A nanobody against Streptomyces UreD

The starting design is a 115-residue nanobody that sits against the beta strands and adjoining loops of UreD, a urease accessory protein from Streptomyces. Every structure and binding effect described here is computed, and none has been measured.

Target sequence: MTEAHVGHTHLFPGVRVRVDGPTSLRPCGLRLRFADGEETTAEVLVSEAGEAALAVEAYTTRAGTRLPARTWTVREHGADDDGLTLRLGPPLP

Starting nanobody: QLQLVESGGGLVQAGGSMRLSCAASRNVDSDFMGWHRQAPGKQRELVAKILDKFAAYADSVKGRFTISRDNTKNTVYLQMNSLKVEDTAVYYCAAYNRNIGRYYWGQGTQVTVSS

The two are predicted to dock like this:
């Protein structure tokens, strides 16, 4: 399972998610680590038109806040030698 | 409690088409909805899944099957084209609730593809 991390304890529009390893946007499962060390399962989804989303399972922060499962749009992405960065947009309803 | 009811299965000749439907008893917009199948003597396998407009397929059905949903009717469809004998199985509608990590299953509908 591909590793990913975010420098915050939660997701929000505009946040960047760093995906280790892949150099291109493709459907994959992720182990997503937050800044407080908590983890959840996520999945990169790609439509036939090439649009992307990040489906994130519910998790509880280290401080005890329960965050529900949400699917985040991906507004943009960029790759470098070490992996892929996703910039999230608004969550789907 | 979530109930899923499949319809549309039956007998079809190889090369033919068939459309399965799955009606959910409540709103499932936030769930992964999907179709799994189980042939005799085999384990149940994912065929297709969909969340919003994002669909994924097993390699064995890519290009032949299309999953779609109608959120106004809480219904998910599987359009199966270019059917092969190896597609013969019981097809199950599934909903996966990502908040609790739980699958809900329909009772299944038989699809039989004859040569």
């Amino acid at each position: 399972m591909t590793e990913a991390h975010v420098g915050h304890t939660h997701l929000f529009p505009g946040v960047r998610v760093r995906v280790d390893g892949p150099t291109s946007l493709r459907p994959c499962g992720l182990r997503l680590r937050f800044a407080d060390g908590e983890e959840t399962t996520a999945e990169v989804l790609v439509s036939e038109a090439g649009e992307a989303a990040l489906a994130v399972e519910a998790y509880t922060t280290r401080a005890g806040t329960r965050l529900p499962a949400r699917t985040w749009t991906v507004r943009e992405h960029g790759a470098d030698d070490d992996g892929l960065t996703l910039r999230l947009g608004p969550p789907l309803p | 409690q979530l109930q899923l009811v499949e319809s549309g299965g039956g007998l079809v000749q190889a090369g033919g088409s068939m459309r399965l439907s799955c009606a959910a008893s409540r709103n499932v917009d936030s769930d992964f909805m999907g179709w799994h199948r189980q042939a005799p003597g085999k384990q149940r396998e994912l065929v297709a899944k969909i969340l919003d407009k994002f669909a994924a397929y097993a390699d064995s059905v890519k290009g032949r099957f299309t999953i779609s949903r109608d959120n106004t009717k809480n219904t998910v469809y599987l359009q199966m084209n270019s059917l092969k004998v190896e597609d013969t199985a019981v097809y199950y509608c599934a909903a996966y609730n990502r908040n609790i990590g739980r699958y809900y299953w329909g009772q299944g509908t038989q699809v039989t593809v004859s040569s």

Numbering runs sequentially along each chain, without an antibody scheme. The binder's F32 in CDR1 and L51 and F54 in CDR2 gather around target L45, while its K49 and K53 form salt bridges with target E43 and E51. From CDR3, Y96, R98 and N99 reach target E57 and the stretch from R66 to T71. Each round mutates the binder and is compared with the parent sequence, meaning the best design so far.

1. K53→P, in CDR2, is predicted to weaken binding. The lysine's salt bridge with target E51 goes, and proline finds no lasting contact in its place. Binder D52 also leaves target L92, and binder R98 loses its hydrogen bond to the backbone of target R70. Proline restricts the backbone, so the cost may include a change in loop shape.

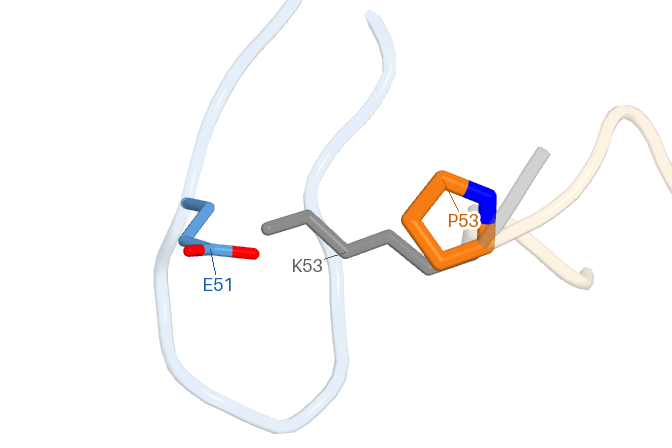
K53→P beside target E51, with the old side chain in gray, the new one in orange and target residues in blue. Each close-up shows one of several predicted models, with close polar atoms joined by dashes; the text counts only contacts that most of the models share.

2. F54→M, also in CDR2, ranks far worse. The phenylalanine lies across target L45, V46, S47, E51, A52 and A53, and with methionine the model cannot place the binder reliably. A flat, rigid ring probably covers this strand surface in a way that a flexible hydrophobic chain cannot.

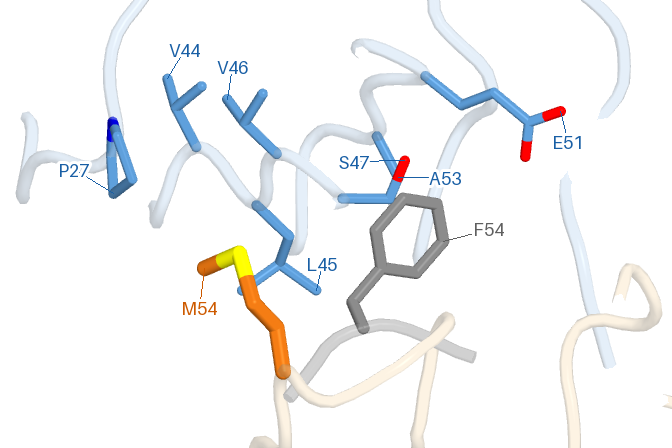
F54→M among target residues including L45, V46, S47, E51 and A53.

3. R98→L, in CDR3, is predicted to be neutral, and the parent sequence stays. Arginine rests against target E57 and A69 and hydrogen-bonds to T71 and the R70 backbone. Leucine retains only the E57 contact but adds a main-chain hydrogen bond with target A58, which may offset the losses.

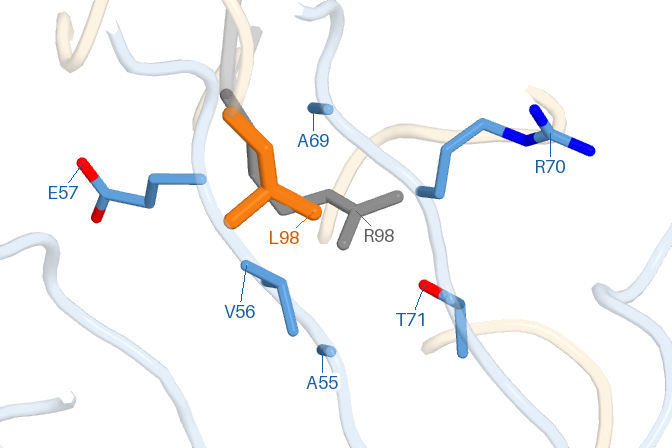
R98→L with target E57, A69, R70 and T71.

4. R98→I comes out far behind in the prediction. Where arginine bridges target E57 and the A69 to T71 segment, isoleucine yields no dependable binding geometry. Since its isomer leucine is tolerated, shape is the likely difficulty: isoleucine branches right beside the backbone and may not fit this loop conformation.

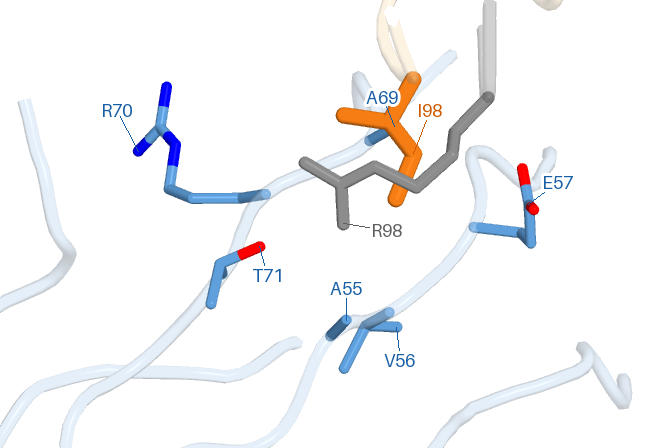
R98→I with target E57, A69, R70 and T71.

5. D52→N, in CDR2, is predicted to strengthen binding and enters the parent sequence. Both side chains lie against target L92, so the contacts alone do not explain the gain. A neutral amide may be easier than a carboxylate to settle beside a leucine, especially on a target face bearing several glutamates.

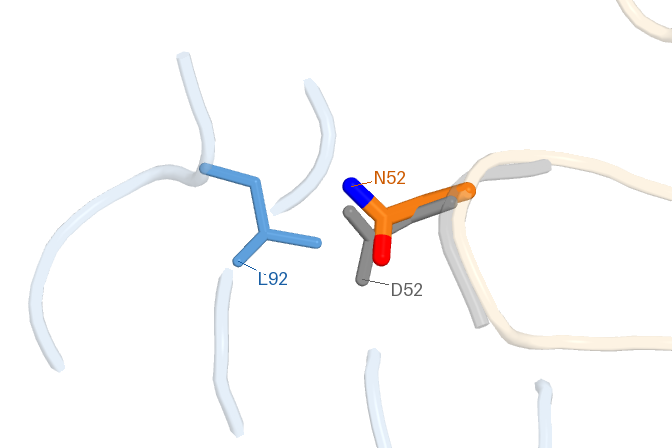
D52→N next to target L92.

6. F32→T, in CDR1, makes the new parent sequence much less likely to bind, by the model. The ring covers target L45 and A55, and without it the binder's placement becomes uncertain. Threonine is short and partly polar, and presumably leaves this hydrophobic patch poorly covered.

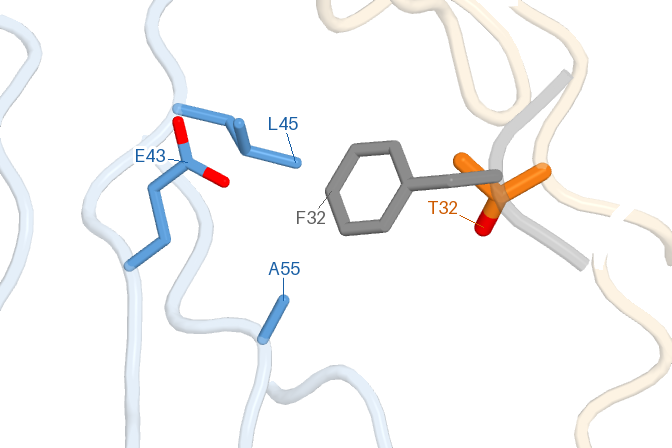
F32→T facing target E43, L45 and A55.

7. R98→K is predicted to be strongly deleterious. In this parent sequence, arginine has its earlier contacts plus a main-chain hydrogen bond with target A58. Lysine keeps only target A69, and the binder shifts. Its K53 now meets target S47 and its A55 pairs backbones with target V46, but its L51 leaves target L45, its Y96 no longer lies against target E57, and its N99 loses the bond to target R66. Positive charge alone appears insufficient to hold CDR3 in place.

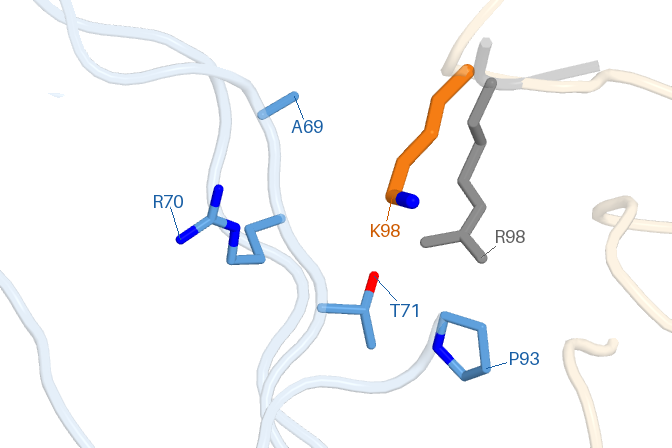
R98→K, with the old binder laid onto the new pose, near target A69, R70, T71 and P93.

8. K49→R, in CDR2, ranks worse. Either residue forms the salt bridge with target E43, so no lost contact accounts for the result. The bulkier guanidinium group may simply fit this site less comfortably than lysine's amine.

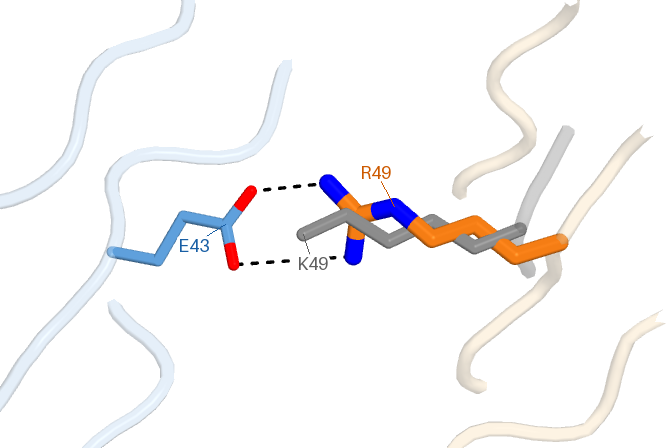
K49→R opposite target E43.

9. F54→M, now in the N52 background, is again predicted to weaken binding greatly. The ring's broad contact with target L45 to S47 and E51 to A53 gives way to a complex the model cannot settle. The repeat suggests that the need for the ring holds with either residue at binder position 52.

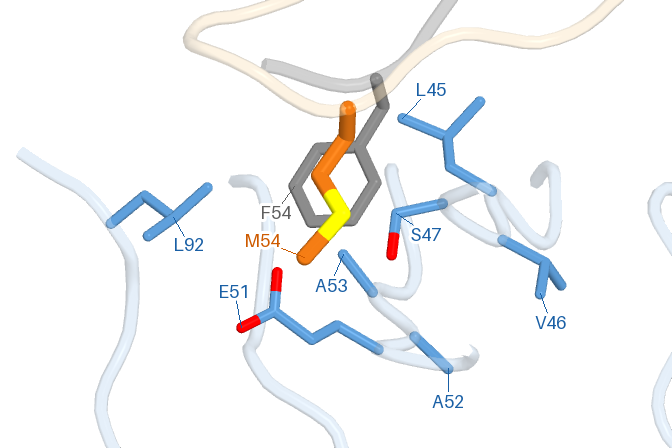
F54→M with target L45 to S47, E51 to A53, and L92.

10. F32→L falls far behind the parent sequence in the prediction. No trustworthy arrangement emerges once leucine replaces the ring over target L45 and A55. Taken with the threonine result, this suggests that hydrophobicity is not enough, and that the reach or flat face of phenylalanine matters.

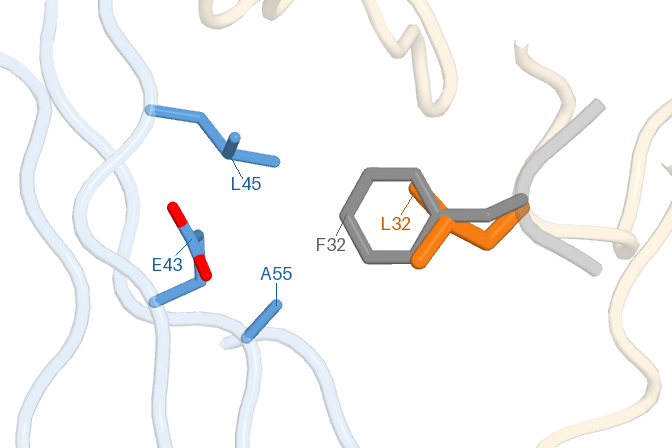
F32→L facing target E43, L45 and A55.

11. R98→G is predicted to be deleterious. Arginine's network shrinks to a glancing contact with target A69. Binder L51 trades target L45 for L92, and binder K53 picks up target S47, while binder Y96 loses its packing against target E57 and binder N99 its bond to target R66. Glycine costs less than isoleucine or lysine, perhaps because an empty space disturbs the loop less than an ill-fitting side chain.

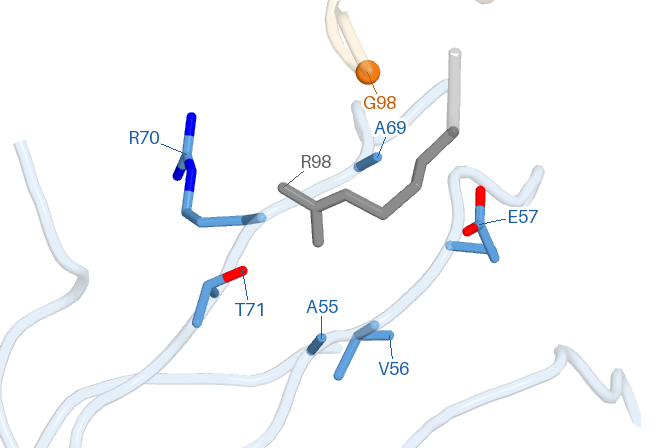
R98→G with target E57, A69, R70 and T71.

12. K53→H comes out ahead in the prediction and is carried forward alongside N52. The salt bridge with target E51 becomes a hydrogen bond to the same glutamate. Histidine may provide this polar contact with less flexibility to give up on binding. That would also fit the poorer showing of proline, which offers E51 no partner.

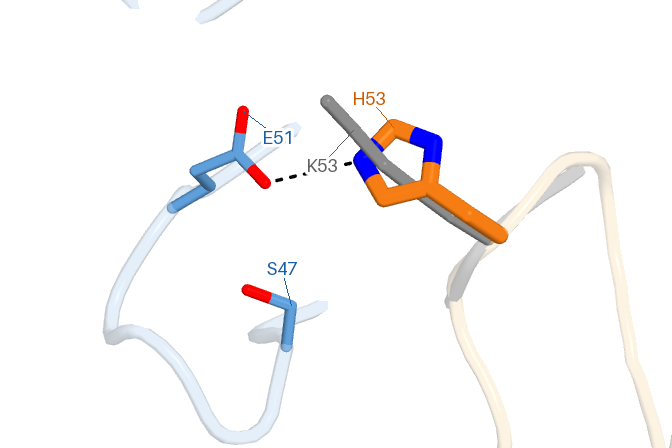
K53→H beside target S47 and E51.

13. R98→S ranks far worse than the updated parent sequence. Arginine's contacts with target E57, A58 and A69 to T71 are replaced by no convincing docking at all. Serine can hydrogen-bond but is probably too short to span this site. Size cannot be the whole explanation, since glycine does less harm in the preceding parent sequence.

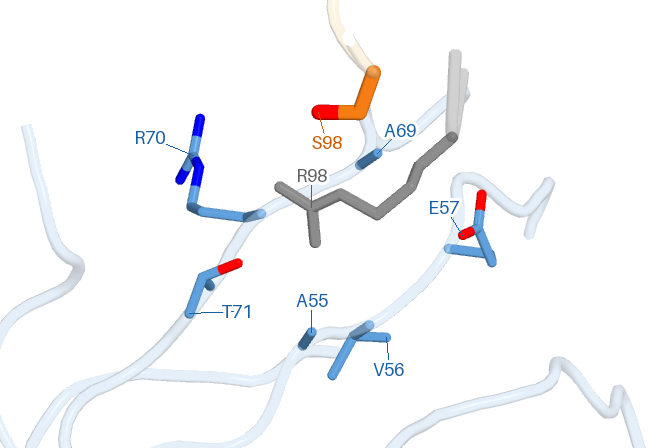
R98→S with target E57, A69, R70 and T71.

14. N99→L, in CDR3, leaves the nanobody far less likely to bind, by the model. Asparagine touches target A58, hydrogen-bonds to the backbone of target A69 and uses its own backbone to bond with target R66. With leucine, the binding mode is unresolved. Its side chain is similar in size but cannot hydrogen-bond, so the amide's link to A69 is the likely missing piece.

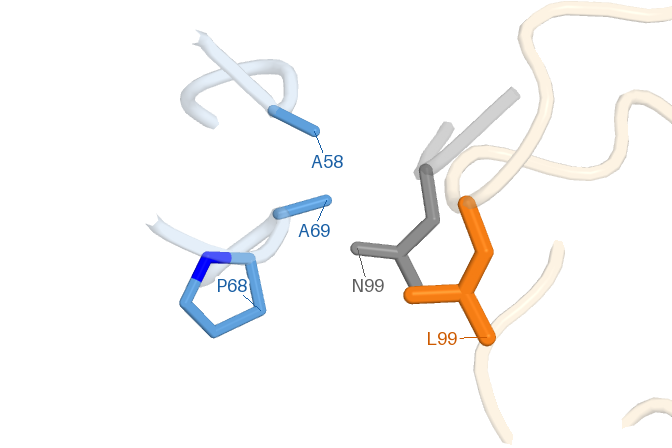
N99→L near target A58, P68 and A69.

15. Y96→N, also in CDR3, is predicted to weaken binding sharply. Tyrosine both lies against target E57 and hydrogen-bonds to it, whereas asparagine holds no stable contact, presumably for lack of reach. Binder R98 gains a salt bridge with target E57 and a bond to the V56 backbone, losing its bond with A58, and binder F54 adds a contact with target L92. These new interactions do not appear to make up for the tyrosine.

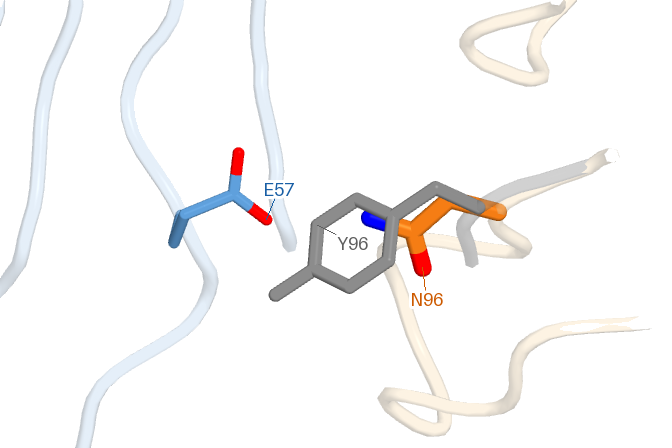
Y96→N beside target E57.

16. F32→T, retried with N52 and H53 present, again ranks far worse. This time the modelled complex can be read, and threonine fails to take over the ring's contacts with target L45 and A55. Binder L51 also comes off target L45, and binder Y96 loses its hold on target E57, although binder R98 gains a salt bridge there. F32 therefore seems to support neighbouring contacts in both other CDRs.

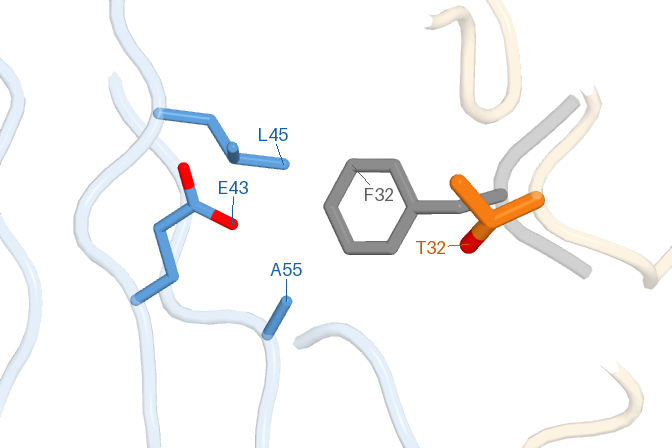
F32→T with target E43, L45 and A55.

17. V28→T, in CDR1, is predicted to be neutral and is not kept. Neither residue makes a persistent contact with the target. The two are nearly the same shape, and adding a hydroxyl outside the interface plausibly changes little.

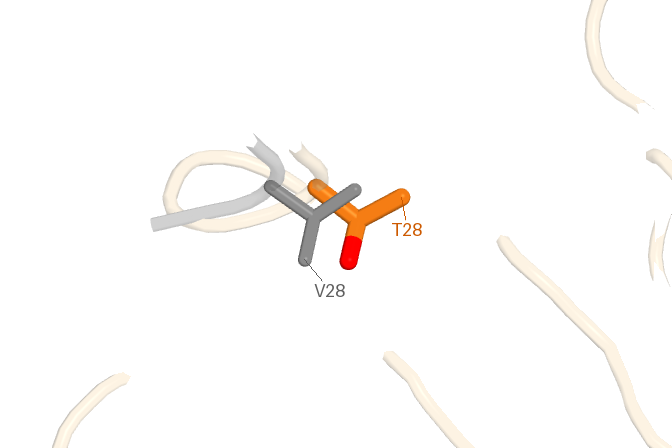
V28→T, with no target residue near enough to draw.

The best design carries D52→N and K53→H. It ranks far better than the starting nanobody, and its interface is predicted with confidence.

Final nanobody: QLQLVESGGGLVQAGGSMRLSCAASRNVDSDFMGWHRQAPGKQRELVAKILNHFAAYADSVKGRFTISRDNTKNTVYLQMNSLKVEDTAVYYCAAYNRNIGRYYWGQGTQVTVSS

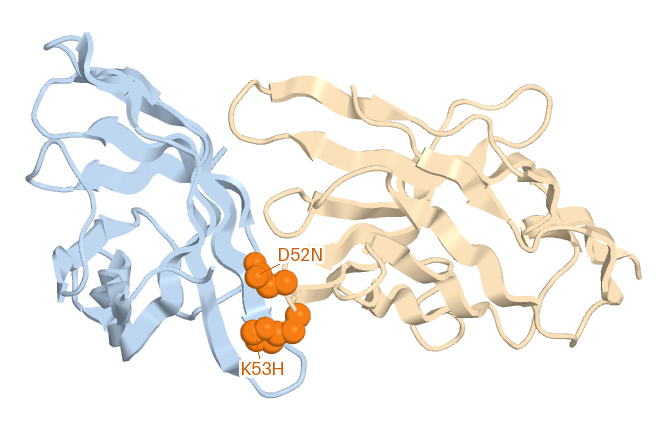
The whole final complex, with the target in pale blue, the binder in pale orange and the changed side chains, N52 and H53, as orange spheres.

The predictions favor a binder with an aromatic centre over target L45. That means phenylalanine at binder positions 32 and 54, with L51 alongside. Leucine or threonine at 32 and methionine at 54 all carry large predicted penalties. The gains come from the polar positions of CDR2, where the predictions prefer neutral asparagine at 52 against target L92 and histidine at 53 as a hydrogen-bond partner for target E51. They disfavor proline at 53, and prefer lysine to arginine at 49 for the salt bridge with target E43.

In CDR3, the predictions favor tyrosine at 96 to reach target E57, and asparagine at 99 to bond with the target's backbone. Binder position 98 suits arginine, with leucine about equal in the starting background, while isoleucine, lysine, serine and, less severely, glycine are disfavored. Across this interface, preserving charge or hydrophobicity is often not enough to preserve predicted binding, and side-chain shape and reach appear to matter too.